The target is a bacterial SnoaL-like domain-containing protein: MLTRVAAGALQDPAMSASQPNQDESAIRGLVEVLVRAIRTKDADLAMSVFAPEVESFDLGPGLRHGGGKPFHDRWCKLFEAYRGEIDYDVHDWVVWVGSDIAFSHSLNRTGGTSPAGEMMQRWVRWTACYRRVDGRWRIVHEHVSVPADLKSGRAMLDQQPPQGTRAA

The starting design is an 85-residue minibinder: MDEKKRIADEAMVLAFQIAREARKDPSLEEDVEALQRAGRDSIDLRYGDPDAPEYLDALEAALDDVTIDSPKARRLRELFRRLRA

Modelled complex:
């Protein structure tokens, strides 16, 4: 059975209020660690929430990216794109939790200052897939996307959600 | 917050802090890897089951592989002793 948990305003099919959900807590914890890692530019901490066999579909060149050193380097490149701290939020986070597989989706905002001093902000759609192996939850897959203009074939990098989204 | 979970959270933060600092010295690559394992095991204690023997055993094994002897490393070992107590 999958249990939906939303960070947004909408009423969801309820988790049992009498059941502290260790699986949900662990999965939400991975997201909190990732947010902390991005805000502090800690690539090792960011890597820690991903399984070694992770496959990432991300923005930029490459249809897919595996784990290991190249994945660590991609985190470092993201962090180098910002002067100072990164403003990072996960909004409208919803997770569906089974016994050993889970998935979540959200709108994530990255904000900050470019090396040249310009204020920057980008909203992306984030889907994450989790496995529980030997009692341990980790992200095994993620998909980061922006909308595409079907007529032009161009990525729509400046989309913003309507006001009223909720940070997780 | 549960005291064991609070201790695990601090252990997680310390383990990755030490690993980040140690990465600046290529001769400490094995210590970096051990500290990253300790950090991941601390995540599982913090957000999963803080009493799971397999997490505590894994954390102990990782810390046994760390050769760095600094105030942060000594505190990390102290936090582990408290988790095991």
């Amino acid at each position: 059975m999958l249990t939906r948990v939303a960070a947004g305003a909408l009423q969801d099919p309820a988790m049992s209020a009498s059941q502290p959900n260790q699986d949900e807590s662990a999965i939400r914890g991975l997201v909190e660690v990732l947010v902390r890692a991005i805000r502090t530019k800690d690539a090792d901490l960011a890597m820690s929430v991903f399984a070694p066999e992770v496959e990432s579909f991300d923005l930029g060149p490459g249809l897919r990216h595996g784990g290991g050193k190249p994945f660590h380097d991609r985190w470092c490149k993201l962090f180098e794109a910002y002067r100072g701290e990164i403003d990072y939020d996960v909004h409208d986070w919803v997770v569906w939790v089974g016994s050993d597989i889970a998935f979540s989706h959200s709108l994530n905002r990255t904000g900050g200052t470019s090396p040249a001093g310009e204020m920057m902000q980008r909203w992306v759609r984030w889907t994450a897939c989790y496995r529980r192996v030997d009692g341990r939850w980790r992200i095994v897959h993620e998909h980061v996307s922006v909308p595409a203009d079907l007529k032009s074939g161009r990525a729509m990098l400046d989309q913003q959600p309507p006001q009223g989204t909720r940070a997780a | 917050m549960d005291e064991k979970k609070r201790i695990a959270d601090e252990a997680m933060v310390l383990a990755f802090q030490i690993a980040r600092e140690a990465r600046k010295d290529p001769s400490l690559e094995e210590d970096v890897e051990a500290l990253q394992r300790a950090g991941r095991d601390s995540i599982d204690l913090r957000y999963g089951d803080p009493d799971a023997p397999e997490y505590l055993d894994a954390l102990e094994a990782a810390l046994d592989d760390v050769t760095i002897d600094s105030p942060k490393a000594r505190r990390l070992r102290e936090l582990f002793r408290r988790l095991r107590a």

The site combines a largely nonpolar helical surface (target A26, G29, V33 and L45) with charged groups, including target R36, D42 and D44 and the strand residues R136 and R138. The binder meets it mainly through helices 1 and 2. All structures and binding effects described here are computed, not measured. Changes always refer to the binder, and each candidate is built on the best design so far, the incumbent.

What happens with F16->R and R23->A in helix 1? Predicted binding is sharply reduced, and no reliable pose emerges. Binder F16 rests against target D44, L45 and S48, while binder R23 forms a salt bridge with target D44. Putting charge into a packing position and removing a charge pair could both be costly.

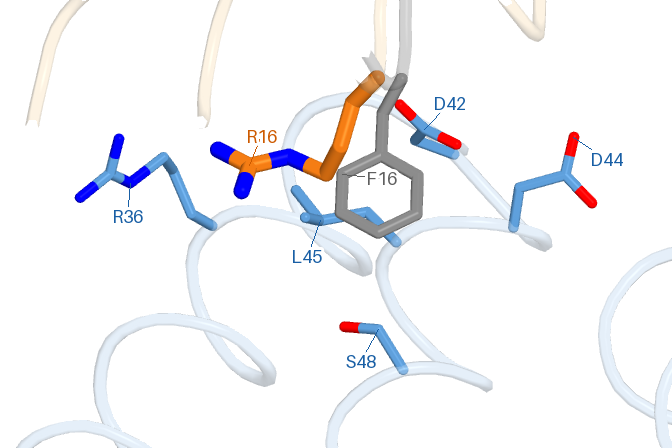
F16->R overlaid on the incumbent's pose, with the old side chain gray, the new one orange, and target R36, D42, D44, L45 and S48 blue. Only one of the repeated predictions is pictured each time, with dashes for its possible hydrogen bonds; the text goes by what most predictions agree on, which may be fewer bonds.

How does F16->R fare alongside Y47->L in helix 2? This candidate ranks far lower and cannot be placed confidently. It removes both the F16 ring and the tyrosine lying against target A26, G29 and V33, so their costs cannot be separated.

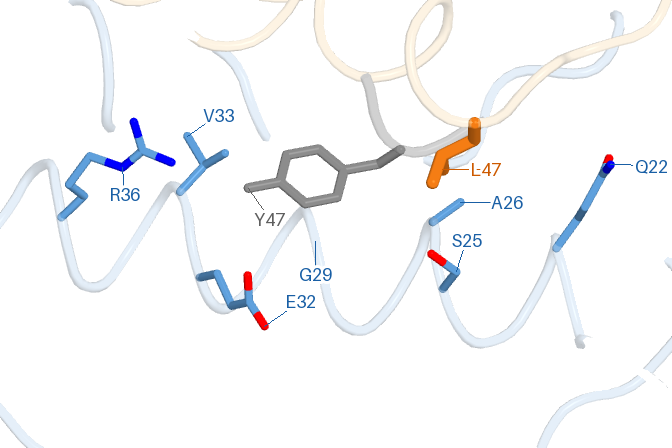
Y47->L overlaid on the incumbent's pose, near target A26, G29 and V33.

What about D44->V with Y47->N, both in helix 2? The pair is predicted to weaken binding. Valine cannot keep binder D44's salt bridges to target R136 and R138, and the pose shifts. V44 settles against target S25 and A26, N47 hydrogen-bonds to target E32, and binder D9 loses its salt bridge to target R36.

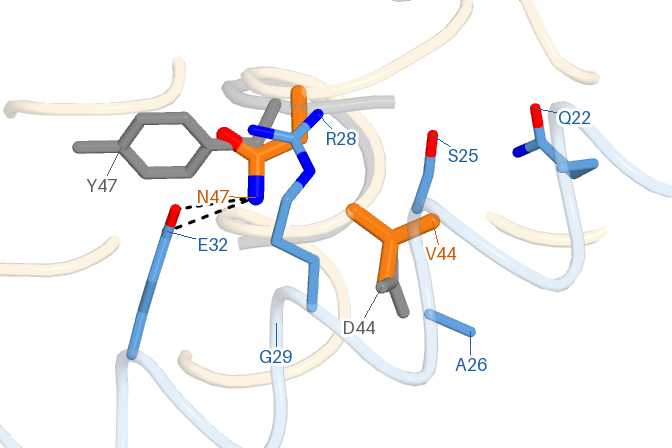
Y47->N and D44->V near target S25, A26 and E32, with the old binder overlaid on the new pose.

Does E54->D, in helix 3, make a difference? The predicted effect is strongly negative, leaving no dependable pose. The change shortens the side chain but keeps its charge, and binder E54 only grazes target R136, so the contacts do not explain the result.

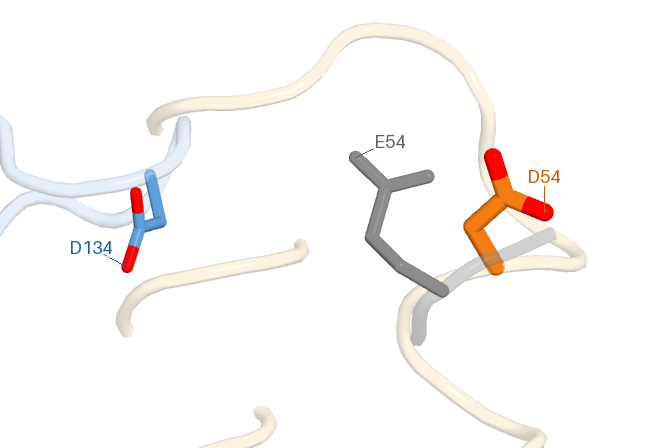
E54->D overlaid on the incumbent's pose, beside target D134.

What if F16->R comes with D44->E? Predicted binding falls steeply, and the pose is unresolved. Glutamate keeps the charge, though its extra length may fit the target arginines poorly. Every candidate with R16 has fared badly, but none tests it alone.

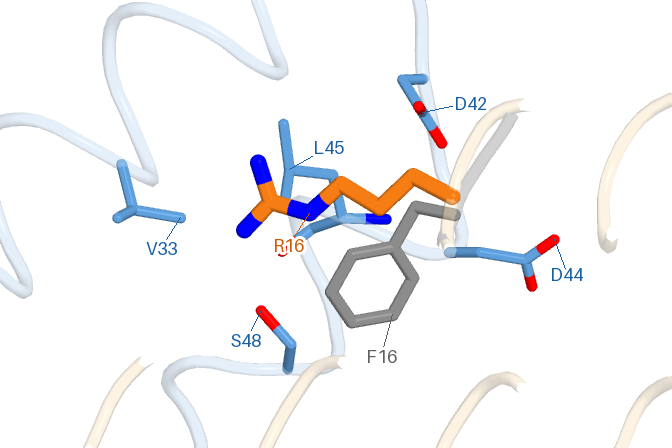
F16->R overlaid on the incumbent's pose, near target V33, D44, L45 and S48.

How does helix 3 respond to Y55->F and A58->L? Together they are expected to reduce affinity greatly, and no convincing complex forms. Phenylalanine lacks the hydroxyl that bonds to the backbone of target G135, and leucine adds bulk where alanine just brushes target R136. Crowding is one possible cause.

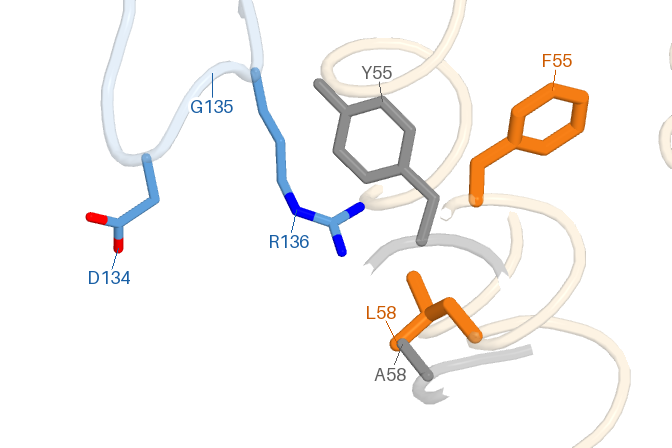
Y55->F and A58->L overlaid on the incumbent's pose, beside target D134, G135 and R136.

What follows from R46->L in helix 2 and D49->N in the next loop? The candidate ranks lower. Binder position 46 has no consistent target contact before or after, and position 49 loses only a faint one with target Q22. The cause may be indirect: binder Y47 loses its backbone hydrogen bond to target A26, although binder M12 gains packing against target L45.

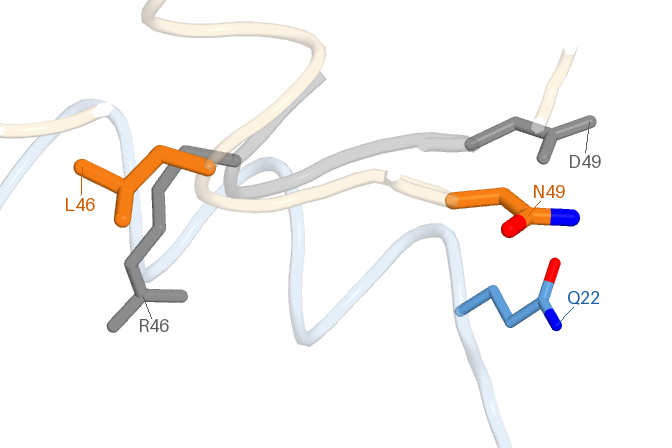
D49->N and R46->L, with target Q22.

What does Y47->N do together with E54->D? Predicted binding is improved, and both changes enter the incumbent. The smaller N47 stays against target A26 and G29, giving up target V33 and the backbone hydrogen bond, while D54 makes no lasting contact. Elsewhere two hydrogen bonds disappear, but binder K5 pairs with target E32, and binder M12 and I43 meet target L45 and S48, respectively. Since E54->D alone ranks far lower, asparagine appears responsible in this setting, perhaps by letting the helices settle differently.

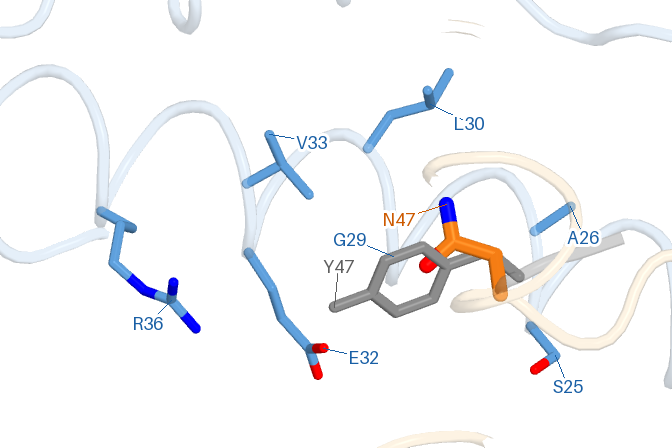
Y47->N among target residues including A26, G29 and V33.

Where do S42->I and D44->V, in helix 2, leave the new incumbent? They are predicted to weaken binding substantially. Binder position 42 has no steady partner in either form. Valine again trades the salt bridges to target R136 and R138 for contact with target A26, and in the shifted pose binder R40 loses its hydrogen bond to target R138.

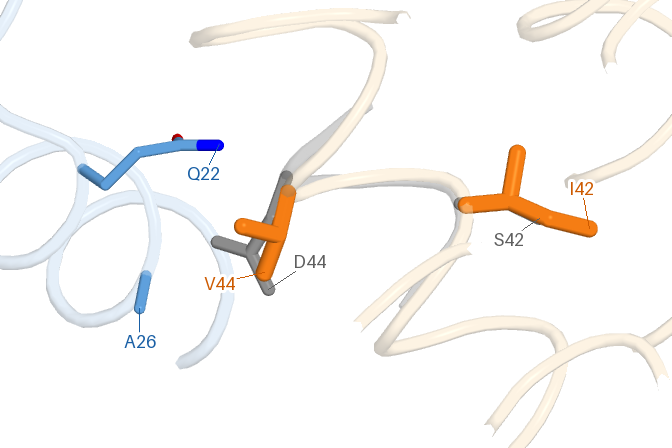
D44->V and S42->I with target Q22 and A26, the old binder overlaid on the new pose.

What is the effect of I43->V, also in helix 2? The predicted effect is positive, and the change is kept. Isoleucine presses against target S48, whereas valine, one carbon smaller, only skims target L30, S48 and R138. Binder Y55 also switches its hydrogen bond from target R136 to the G135 backbone. Less bulk may make for an easier fit.

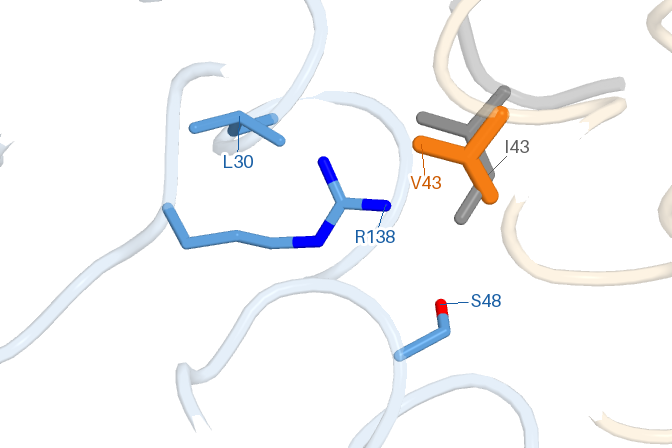
I43->V beside target L30, S48 and R138.

How do F16->V and R20->K play out in helix 1? The candidate ranks far lower, with no trustworthy pose. Short, branched valine may not reach target L45 and suits helices less well, while lysine may not reproduce arginine's salt bridge to target D42.

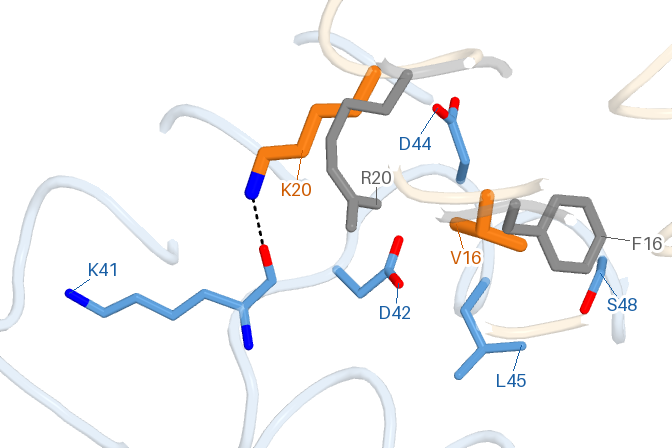
F16->V and R20->K near target D42, D44, L45 and S48.

And D44->A with R46->L? Predicted binding is greatly reduced, and the binder's placement is uncertain. In the current incumbent, R46 forms a salt bridge with target E32 and lies against target V33, despite the like charge of target R36 nearby. Replacing it along with binder D44 removes charge pairing at two places, a plausible reason for the drop.

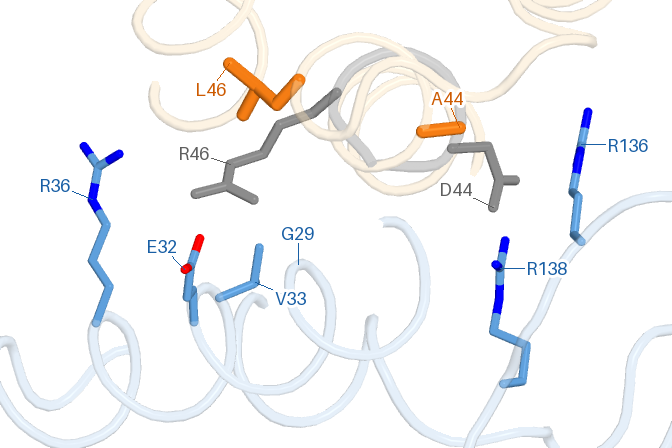
R46->L and D44->A with target E32, V33, R36, R136 and R138.

What comes of pairing R23->T with D44->E? Expected affinity is much lower, again without a reliable pose. Threonine cannot form the salt bridge to target D44, and glutamate may misplace the charge facing target R136 and R138. Either could account for the loss.

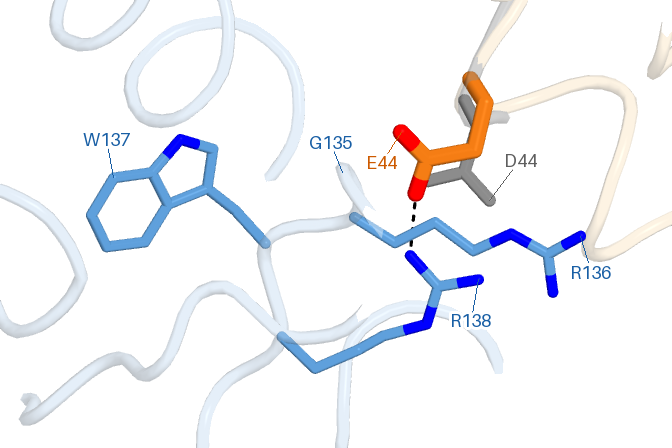
D44->E beside target G135, R136, W137 and R138.

What about F16->M in helix 1 with Y55->V in helix 3? The pair is predicted to strengthen binding and is carried forward. Methionine keeps the packing against target D44 and L45, though not S48, while V55 loses the hydrogen bond to target G135 and hardly reaches target R136. Binder R23 gains contact with target H72, and binder R20 loses its bridge to target D42. A long, flexible, nonpolar side chain may suit position 16, but the gain cannot be assigned to either change.

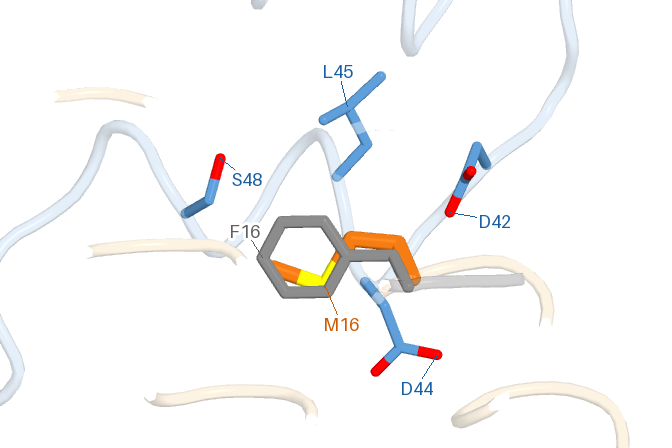
F16->M near target D42, D44, L45 and S48.

Does D54->E, restoring the original residue, matter now? Predicted binding is essentially unchanged, so the incumbent keeps D54. Both acids make only glancing contact with target R136.

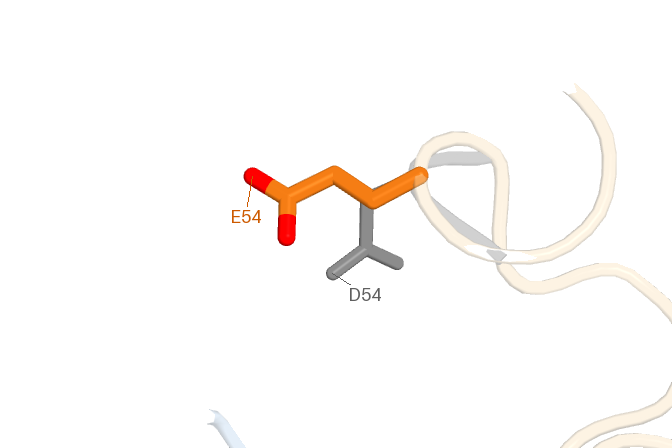
D54->E, with no target residue close enough to draw.

The best design carries F16->M, I43->V, Y47->N, E54->D and Y55->V, and its predicted binding is far better than that of the start: MDEKKRIADEAMVLAMQIAREARKDPSLEEDVEALQRAGRDSVDLRNGDPDAPDVLDALEAALDDVTIDSPKARRLRELFRRLRA

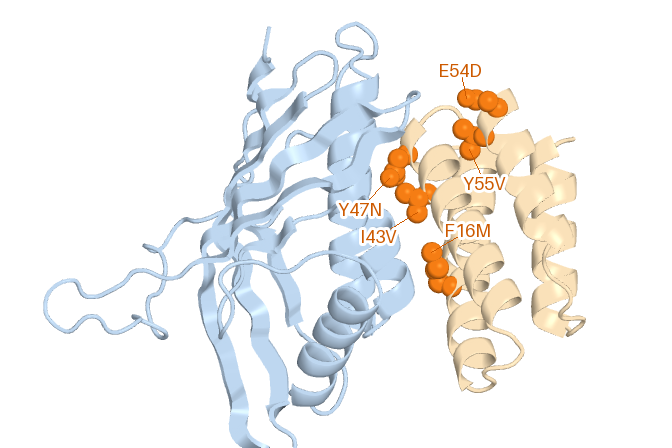
The final complex, with the target pale blue, the binder pale orange and side chains that differ from the start as orange spheres.

For this target, the predictions favor nonpolar packing surrounded by matched charges. On helix 1, binder M12 and M16 cover target V33 and L45, while binder D9 pairs with target R36 and binder R23 with target D44. On helix 2, binder D41 and D44 supply acids for target R136, with D44 also reaching target R138. Binder R40 rests on target S48, and binder R46 pairs with target E32.

The favored side chains are aspartate at binder position 44, a sizeable nonpolar residue such as methionine or phenylalanine at 16, and compact ones at 43 and 47, here valine and asparagine. Position 55 need not be aromatic, and the effect of position 54 depends on the rest of the design. The predictions argue against arginine or valine at 16 and against replacing binder R23, D44 or R46, with the caution that each of those changes is only ever tested alongside another.